The binder, an antibody Fv, covers a surface of loops and strands on a DUF3221 domain-containing protein from Lysinibacillus. Acidic side chains on the loops lie among isoleucines and valines, and the strands contribute arginine as well as further aliphatic residues.

Target sequence: MKQYFILSFFITVILFAGCTDPNQRNITEPVLNWNGYNYIVTNEPITQDQIEEKIGEITKETTVLPTKHEEGYRLKTGVNIYIIKGEEISSDIDSIMAIEIEGEFKVVRRIVGIN

Starting design: VH: EVQLVESGGGLVQPGGSLRLSCAASGFAFGLYDMNWVRQAPGKGLEWVGEILPKFLGGTTHYAESVKGRFTISRDDSKNSLYLQMNSLKTEDTAVYYCARAVLNFVGSYPHLLGFSPWGQGTTVTVSS VL: DIVMTQTPLSLSVTPGQPASISCKSSQSLLNSDGKQLLNWVLQKPGQSPQRLIYEASKRHSGVPDRFSGSGSGTDFTLKISRVEAEDVGVYYCMQSLDLPTFGQGTKLEIK

A model of the two together, with the target as the first chain:
Amino acid sequence: MKQYFILSFFITVILFAGCTDPNQRNITEPVLNWNGYNYIVTNEPITQDQIEEKIGEITKETTVLPTKHEEGYRLKTGVNIYIIKGEEISSDIDSIMAIEIEGEFKVVRRIVGIN
Amino acid sequence: EVQLVESGGGLVQPGGSLRLSCAASGFAFGLYDMNWVRQAPGKGLEWVGEILPKFLGGTTHYAESVKGRFTISRDDSKNSLYLQMNSLKTEDTAVYYCARAVLNFVGSYPHLLGFSPWGQGTTVTVSS
Amino acid sequence: DIVMTQTPLSLSVTPGQPASISCKSSQSLLNSDGKQLLNWVLQKPGQSPQRLIYEASKRHSGVPDRFSGSGSGTDFTLKISRVEAEDVGVYYCMQSLDLPTFGQGTKLEIK
Repeated sequence: MKQYFILSFFITVILFAGCTDPNQRNITEPVLNWNGYNYIVTNEPITQDQIEEKIGEITKETTVLPTKHEEGYRLKTGVNIYIIKGEEISSDIDSIMAIEIEGEFKVVRRIVGIN
Repeated sequence: EVQLVESGGGLVQPGGSLRLSCAASGFAFGLYDMNWVRQAPGKGLEWVGEILPKFLGGTTHYAESVKGRFTISRDDSKNSLYLQMNSLKTEDTAVYYCARAVLNFVGSYPHLLGFSPWGQGTTVTVSS
Repeated sequence: DIVMTQTPLSLSVTPGQPASISCKSSQSLLNSDGKQLLNWVLQKPGQSPQRLIYEASKRHSGVPDRFSGSGSGTDFTLKISRVEAEDVGVYYCMQSLDLPTFGQGTKLEIK
């Protein structure tokens, strides 16, 4: 009984592992697009007094990484996007912004190294 | 414009102390990993240490050559980075740069991709 | 500490000709996420250092496409396909797998 259970569990695990796409990058964090560039939501806390102003909002929730301005992956339509005091948004990998999720502000950062 | 400006360099005797400052502007300083890098006369670049953002506990790390003698601190309300140098040695003679880390946040832990910007540097000379 | 070794330490190149700089590390710079944590930095005469290449082969914003990085594990190369006068300076490799360490630098001069 115990030997068959262990073998069955092991076989099940192997079958699941064999079904994954080894070339697919699986991003589970929310991602927004701003002017053609993708930003990932981080766990970096930011307070309201560090927020300068609202600059936009998510206009469409996508099922894959977004490709168009103000689209969001795992971000509902209407989620607000903000500029951080002292920052300028650019195409540089250093560019950061903020969003508000469920009353909390989070820093978003450029996605780097995704194929 | 993103800028870093170092100050406080000068001539000091071995065993002495010196405090360097770095004034930051044009970015949200408190959100960034800040670093010191030095360059001895006619030599290459040597990383000195870092201080992480307050979000990551404000933790510091140092090169072995300066550990126990140098202390990095920051004042986010003043957009300022500091390097306190104690028990100075002649081999500490260098131009000292402050530098902002460029990090990759995709994956398990942030990875350093380099520094941008760098300050203009401030010269420390340790001699008798 | 990870030791970084650059060769050559000095390079003199006729304008328009290619240049190649080698960087070797005392241990593999391959991270668990598959990235090669090797970076290239340029210091032009009288200037502060500036970023060039990250993750072995990726150019930072504003870096001309005549600069290319390659390599893996412990062996890395920076190439300039056609050297220009503005490319003079000292080139450093830097590992960022652990606490950062730099190579000794390679001084590029124009013949």

Numbering runs sequentially along each chain and follows no antibody scheme. At the start, CDR-H1 lies against target Ile84, Gly86, Glu87, Ile96 and Arg109, and CDR-H2 covers target Glu44 and Pro45. CDR-H3 and VL together meet the target segments from Asp92 to Asp94 and from Arg109 to Val112.

Each step edits the reference, meaning the best design so far, and is compared with it. Every structure here, like every gain, loss or lack of effect, is computed rather than measured.

## Step 1: VL position 33

The edit VL Asp33 to Tyr replaces a CDR-L1 residue that has no lasting contact with the target. Computed binding stays about level, and the starting design remains the reference. The Fv moves on the target, but the tyrosine also finds no steady partner, which may be why the exchange matters little.

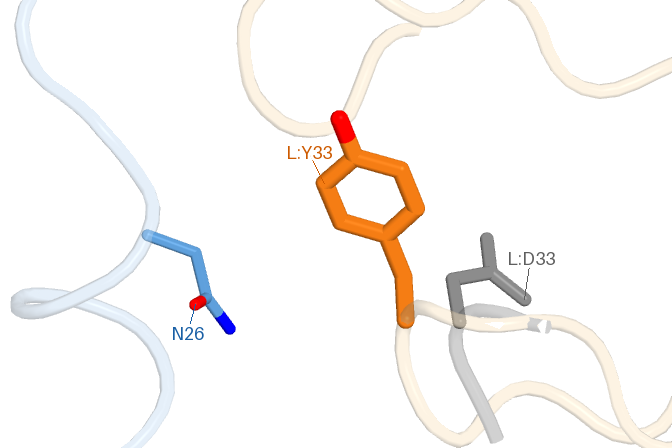
VL Asp33 to Tyr is shown with target Asn26, with the old side chain gray, the new one orange and target residues blue, as in all close-ups. Each close-up shows one of several predicted models, with close polar atoms joined by dashes; the description keeps to bonds found in a majority of the models.

## Step 2: VH position 32

In CDR-H1, VH Tyr32 to Arg removes a ring that rests against target Glu87 and Ile96 and hydrogen-bonds to Glu87. The edit is predicted to leave binding essentially unchanged and is not kept.

The arginine forms a salt bridge with target Glu87, hydrogen-bonds to the Asp94 backbone and still meets Ile96, but it approaches the like charge of Arg109. As the Fv resettles, VH Leu31 trades target Ile84 for Val107 and VH Leu112 reaches target Tyr4, while VH Val102 and Asn104 lose target Ile93 and Val112, respectively. These gains and costs plausibly cancel.

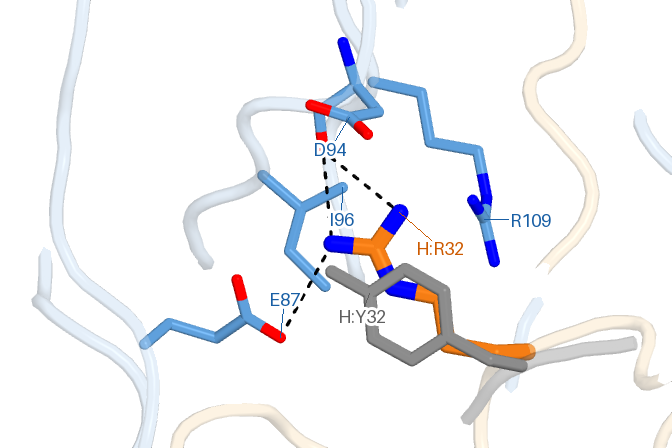
VH Tyr32 to Arg is shown with target Glu87, Asp94, Ile96 and Arg109.

## Step 3: VH position 52

VH Leu52 to Lys alters a CDR-H2 residue with no stable hold on the target. Computed binding goes up by a large margin, and this variant becomes the reference. The lysine has no steady partner either, while the Fv changes position and VH Val102 leaves target Ile93. The contacts do not explain the gain.

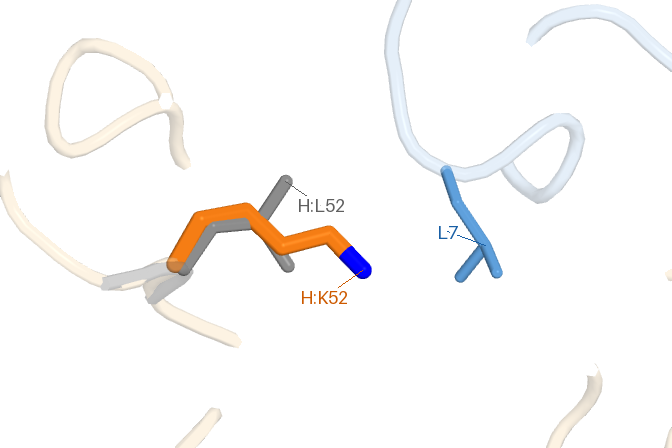
VH Leu52 to Lys is shown with target Leu7, the old binder superimposed on the new pose.

## Step 4: VL position 33

VL Asp33 to Tyr is now made alongside VH Lys52, in a reference where the aspartate grazes target Pro22. Here the edit is predicted to weaken binding and is dropped. The Fv is displaced, and the tyrosine only brushes target Gly18. Such faint contacts explain little, but the contrast with step 1 suggests that the effect depends on the rest of the design.

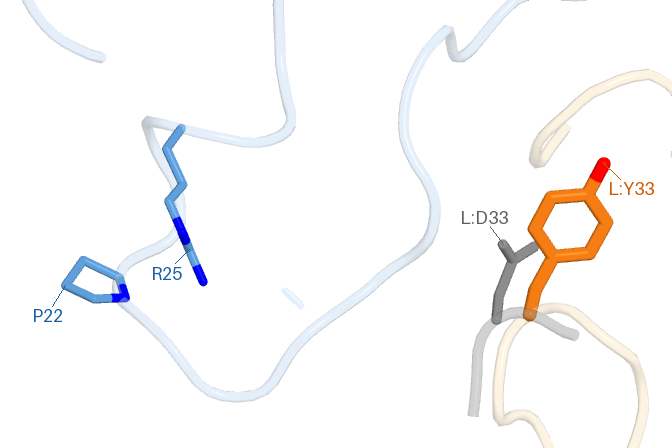
VL Asp33 to Tyr appears with target Pro22 and Arg25.

## Step 5: VH position 110

The CDR-H3 edit VH Pro110 to Val replaces a residue that does not consistently touch the target. Computed binding goes down, so the proline stays. Valine makes no lasting contact, and the Fv sits differently. Because proline restricts the backbone, it may help shape the loop that presents VH Asn104, Phe105 and Val106.

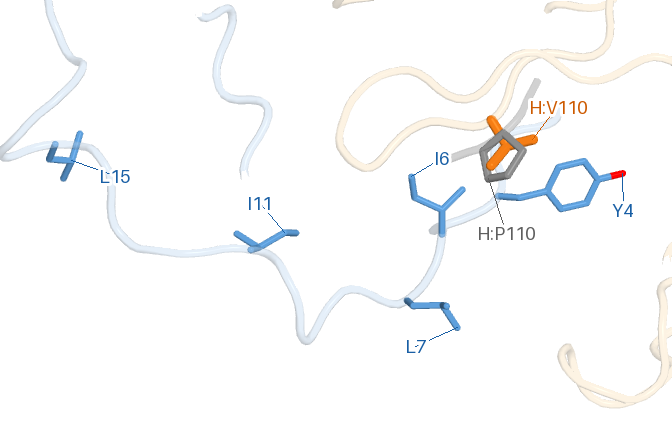
VH Pro110 to Val is shown with target Tyr4, Ile6, Leu7, Ile11 and Leu15.

## Step 6: VH position 55 and VL position 31

This step pairs VH Phe55 to Asp in CDR-H2 with VL Asn31 to Asp in CDR-L1. The phenylalanine lies against target Glu44 and Pro45, whereas the asparagine has no regular partner on the target. Together the edits are predicted to weaken binding, and neither is retained.

Neither aspartate engages the target, although VH Val106 reaches target Ile27 in the altered pose. Replacing an aromatic cover for target Pro45 with a negative charge near Glu44 is a likely cost, but the effects of the two edits cannot be separated.

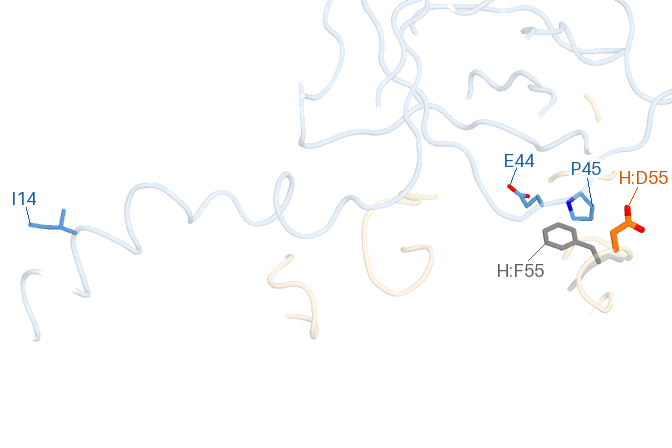
VH Phe55 to Asp appears with target Ile14, Glu44 and Pro45.

## Step 7: VH position 32 and VL position 58

VH Tyr32 to Arg is combined with VL Lys58 to Arg in CDR-L2. The tyrosine contacts target Glu87 and Ile96 as before, and the lysine skims target Gly113. Computed binding goes up, and both edits enter the reference.

With the Fv repositioned, VH Arg32 again pairs with target Glu87, bonds to the Asp94 backbone and leans on Ile96, close to Arg109. VL Arg58 only skims target Gly113. Arginine seems suited to the acidic patch, yet it was neutral alone in step 2. The gain could reflect the VL edit, the presence of VH Lys52, or the combination.

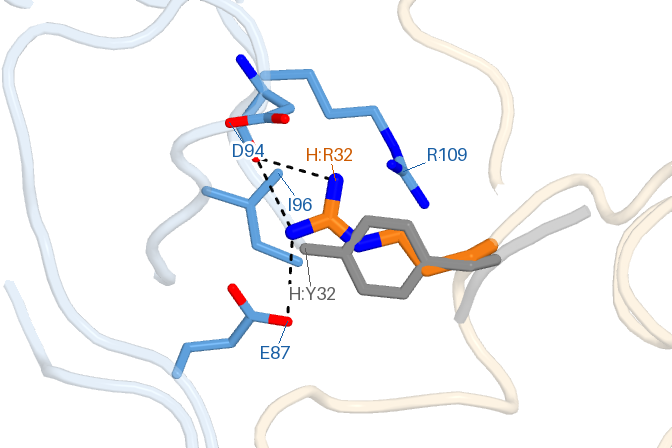
VH Tyr32 to Arg is drawn among target Glu87, Asp94, Ile96 and Arg109.

## Step 8: VH position 58

VH Gly58 to Tyr adds a large side chain at a CDR-H2 position that lacks any persistent target contact. It is predicted to strengthen binding and is carried forward. The tyrosine does not settle on the target, the pose changes, and VH Val106 loses its close fit against target Ile114. No direct contact accounts for the gain, though replacing a flexible glycine might steady the loop.

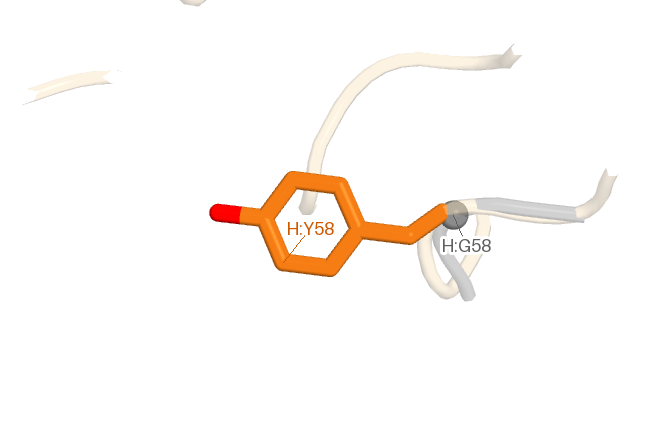
VH Gly58 to Tyr is shown with the old binder overlaid on the new pose and no target residue near enough to draw.

## Step 9: VL position 33

VL Asp33 to Gln replaces an aspartate that now lightly touches target Asn23 and Gln24. Computed binding goes down, leaving the reference as it is. The longer, neutral glutamine loses those contacts. A short acidic side chain may fit this polar loop better, although the contacts are thin evidence.

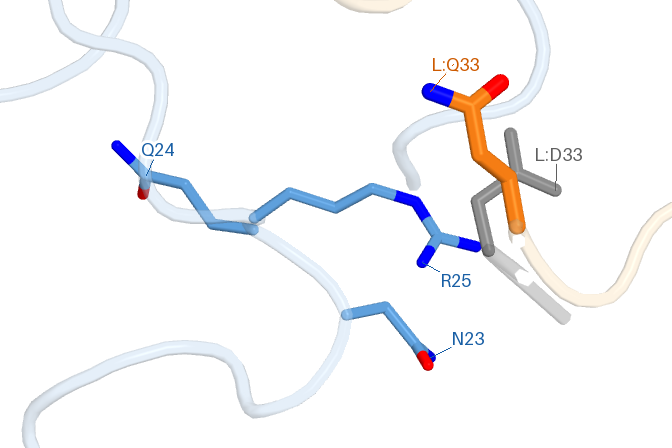
VL Asp33 to Gln is shown with target Asn23, Gln24 and Arg25.

## Step 10: VH position 106

In CDR-H3, VH Val106 to Pro changes a residue in glancing contact with target Arg25, Ile111 and Ile114. The edit is predicted to weaken binding and is set aside. Proline grazes only target Ile114, and as the Fv moves, VH Leu31 loses target Val107 and VH Asn104 loses target Val112. Its rigid ring and missing amide hydrogen may distort the loop, with effects that spread across the interface.

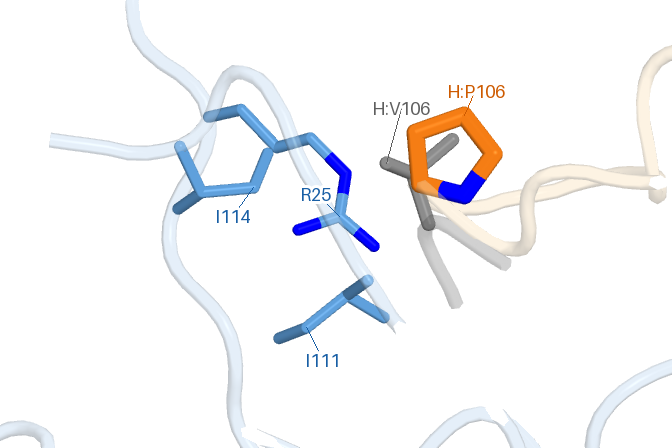
VH Val106 to Pro appears with target Arg25, Ile111 and Ile114.

## Step 11: VL position 35

VL Lys35 to Arg exchanges a CDR-L1 residue that hydrogen-bonds to the backbone of target Gly113. Computed binding hardly changes, and the reference keeps lysine. Arginine bonds to the backbone of neighbouring target Val112 instead, so one positively charged donor appears to stand in for the other.

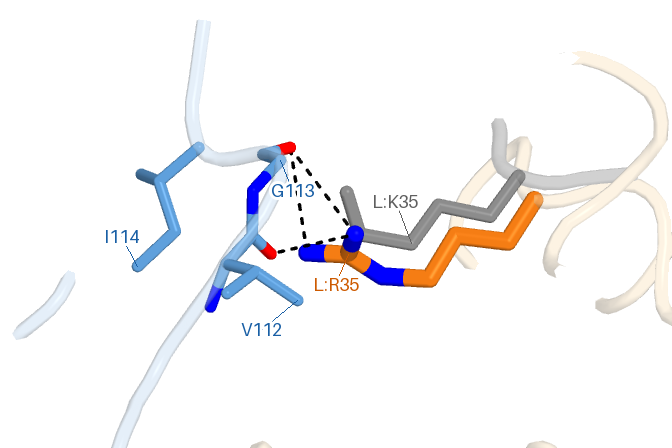
VL Lys35 to Arg is shown with target Val112, Gly113 and Ile114.

## Step 12: VL position 33

VL Asp33 to Thr puts a small, neutral residue where the aspartate brushes target Asn23 and Gln24. With this edit computed binding goes down, and it is not kept. Threonine has no lasting target contact, although VH Phe105 gains one with target Thr42. Since both threonine and glutamine fall short, side-chain length alone is an unlikely cause.

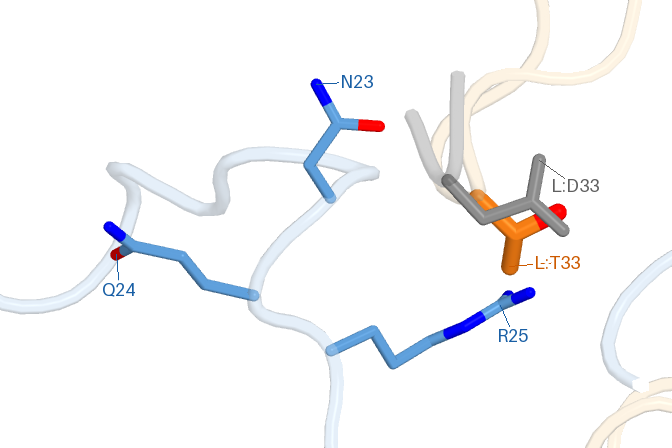
VL Asp33 to Thr appears with target Asn23, Gln24 and Arg25.

## Step 13: VH position 53

The edit VH Pro53 to Arg replaces a CDR-H2 residue without a steady partner on the target. It is predicted to strengthen binding, and the variant becomes the reference. The arginine lies along target Glu44 and Arg109 and forms a salt bridge with Glu44. The added packing and charge pairing probably outweigh any repulsion from target Arg109.

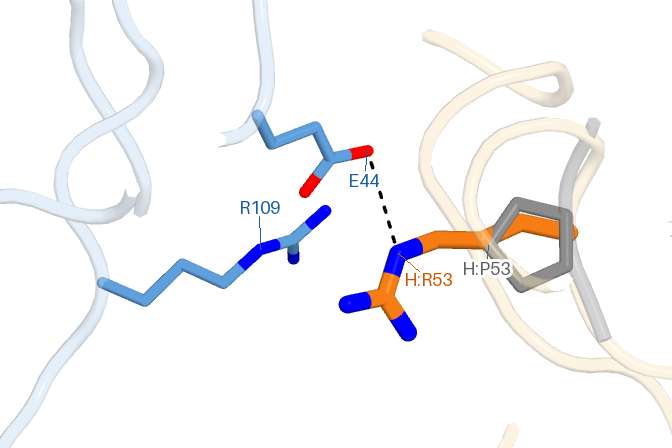
VH Pro53 to Arg is shown with target Glu44 and Arg109.

## Step 14: VH position 28

VH Ala28 to Ser modifies a CDR-H1 residue that sits against target Glu87 and hydrogen-bonds to it through its own backbone. Computed binding is about the same, so alanine remains. Serine preserves both interactions, as expected for a similarly small residue when the bond comes from the main chain.

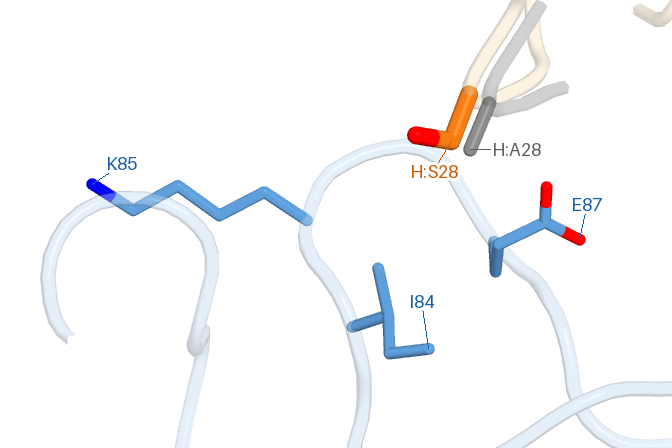
VH Ala28 to Ser appears with target Ile84, Lys85 and Glu87.

## Step 15: VL position 33

VL Asp33 to Tyr is applied to the current reference, in which the aspartate just reaches target Asn23. No appreciable change in binding is predicted, and the reference stands. Tyrosine makes no stable target contact. The result suggests that a negative charge is not always needed at this position.

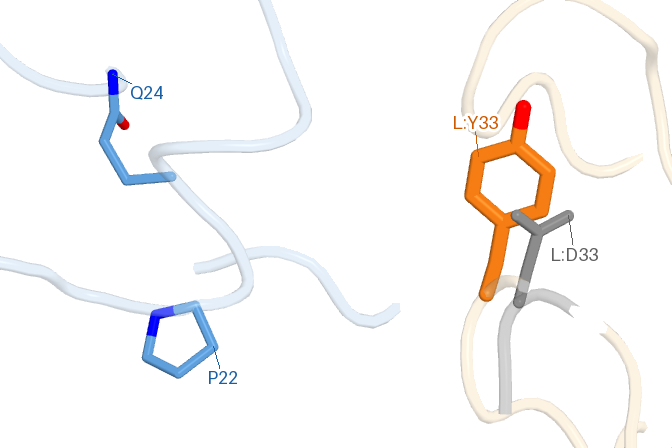
VL Asp33 to Tyr is shown with target Pro22 and Gln24.

## The resulting design

The best design overall comes from step 13, with computed binding far above that of the start. It carries VH Tyr32 to Arg, Leu52 to Lys, Pro53 to Arg and Gly58 to Tyr, together with VL Lys58 to Arg.

Final design: VH: EVQLVESGGGLVQPGGSLRLSCAASGFAFGLRDMNWVRQAPGKGLEWVGEIKRKFLGYTTHYAESVKGRFTISRDDSKNSLYLQMNSLKTEDTAVYYCARAVLNFVGSYPHLLGFSPWGQGTTVTVSS VL: DIVMTQTPLSLSVTPGQPASISCKSSQSLLNSDGKQLLNWVLQKPGQSPQRLIYEASRRHSGVPDRFSGSGSGTDFTLKISRVEAEDVGVYYCMQSLDLPTFGQGTKLEIK

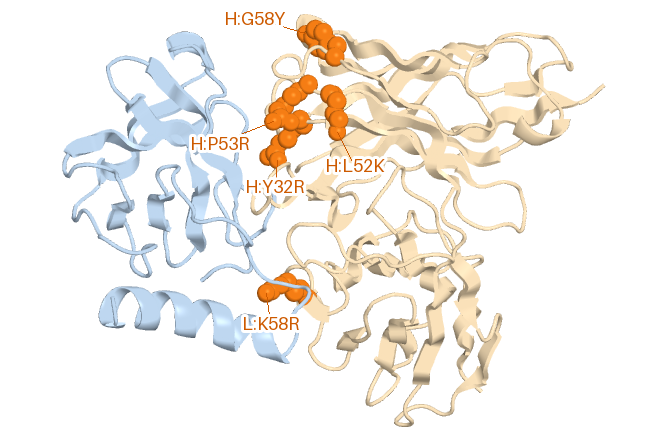
The whole final complex is shown with the target pale blue, the binder pale orange and side chains that differ from the start as orange spheres.

## What the predictions favor

The final interface is modelled with confidence and favors positive side chains opposite the target's acidic loops. VH Arg53 pairs with target Glu44, VH Arg32 with Glu87, VH Arg100 with Asp94, and the framework residue VL Arg51 with Asp92 and Asp94. Of these, only VH Arg53 shows a predicted gain as a single edit.

Nonpolar side chains carry much of the remaining interface. VH Leu31 nestles among target Ile46, Ile84, Ile96 and Val107. The rings of VH Phe55 and Phe105 cover target Pro45 and Arg109, respectively, VH Val106 meets target Ile114, and VH Leu113 and VL Tyr54 meet target Ile93. VH Phe27, Ala28, Leu31 and Phe105 add main-chain hydrogen bonds, while VH Asn104 and VL Lys35 bond to the target backbone. Alanine or serine serves at VH position 28, and lysine or arginine at VL position 35.

The predictions also favor VH Lys52 and Tyr58, for reasons the contacts do not reveal. They disfavor proline at VH position 106, valine in place of VH Pro110, and the paired aspartates at VH position 55 and VL position 31. At VL position 33 they favor keeping aspartate, since tyrosine, glutamine and threonine each leave computed binding level or lower.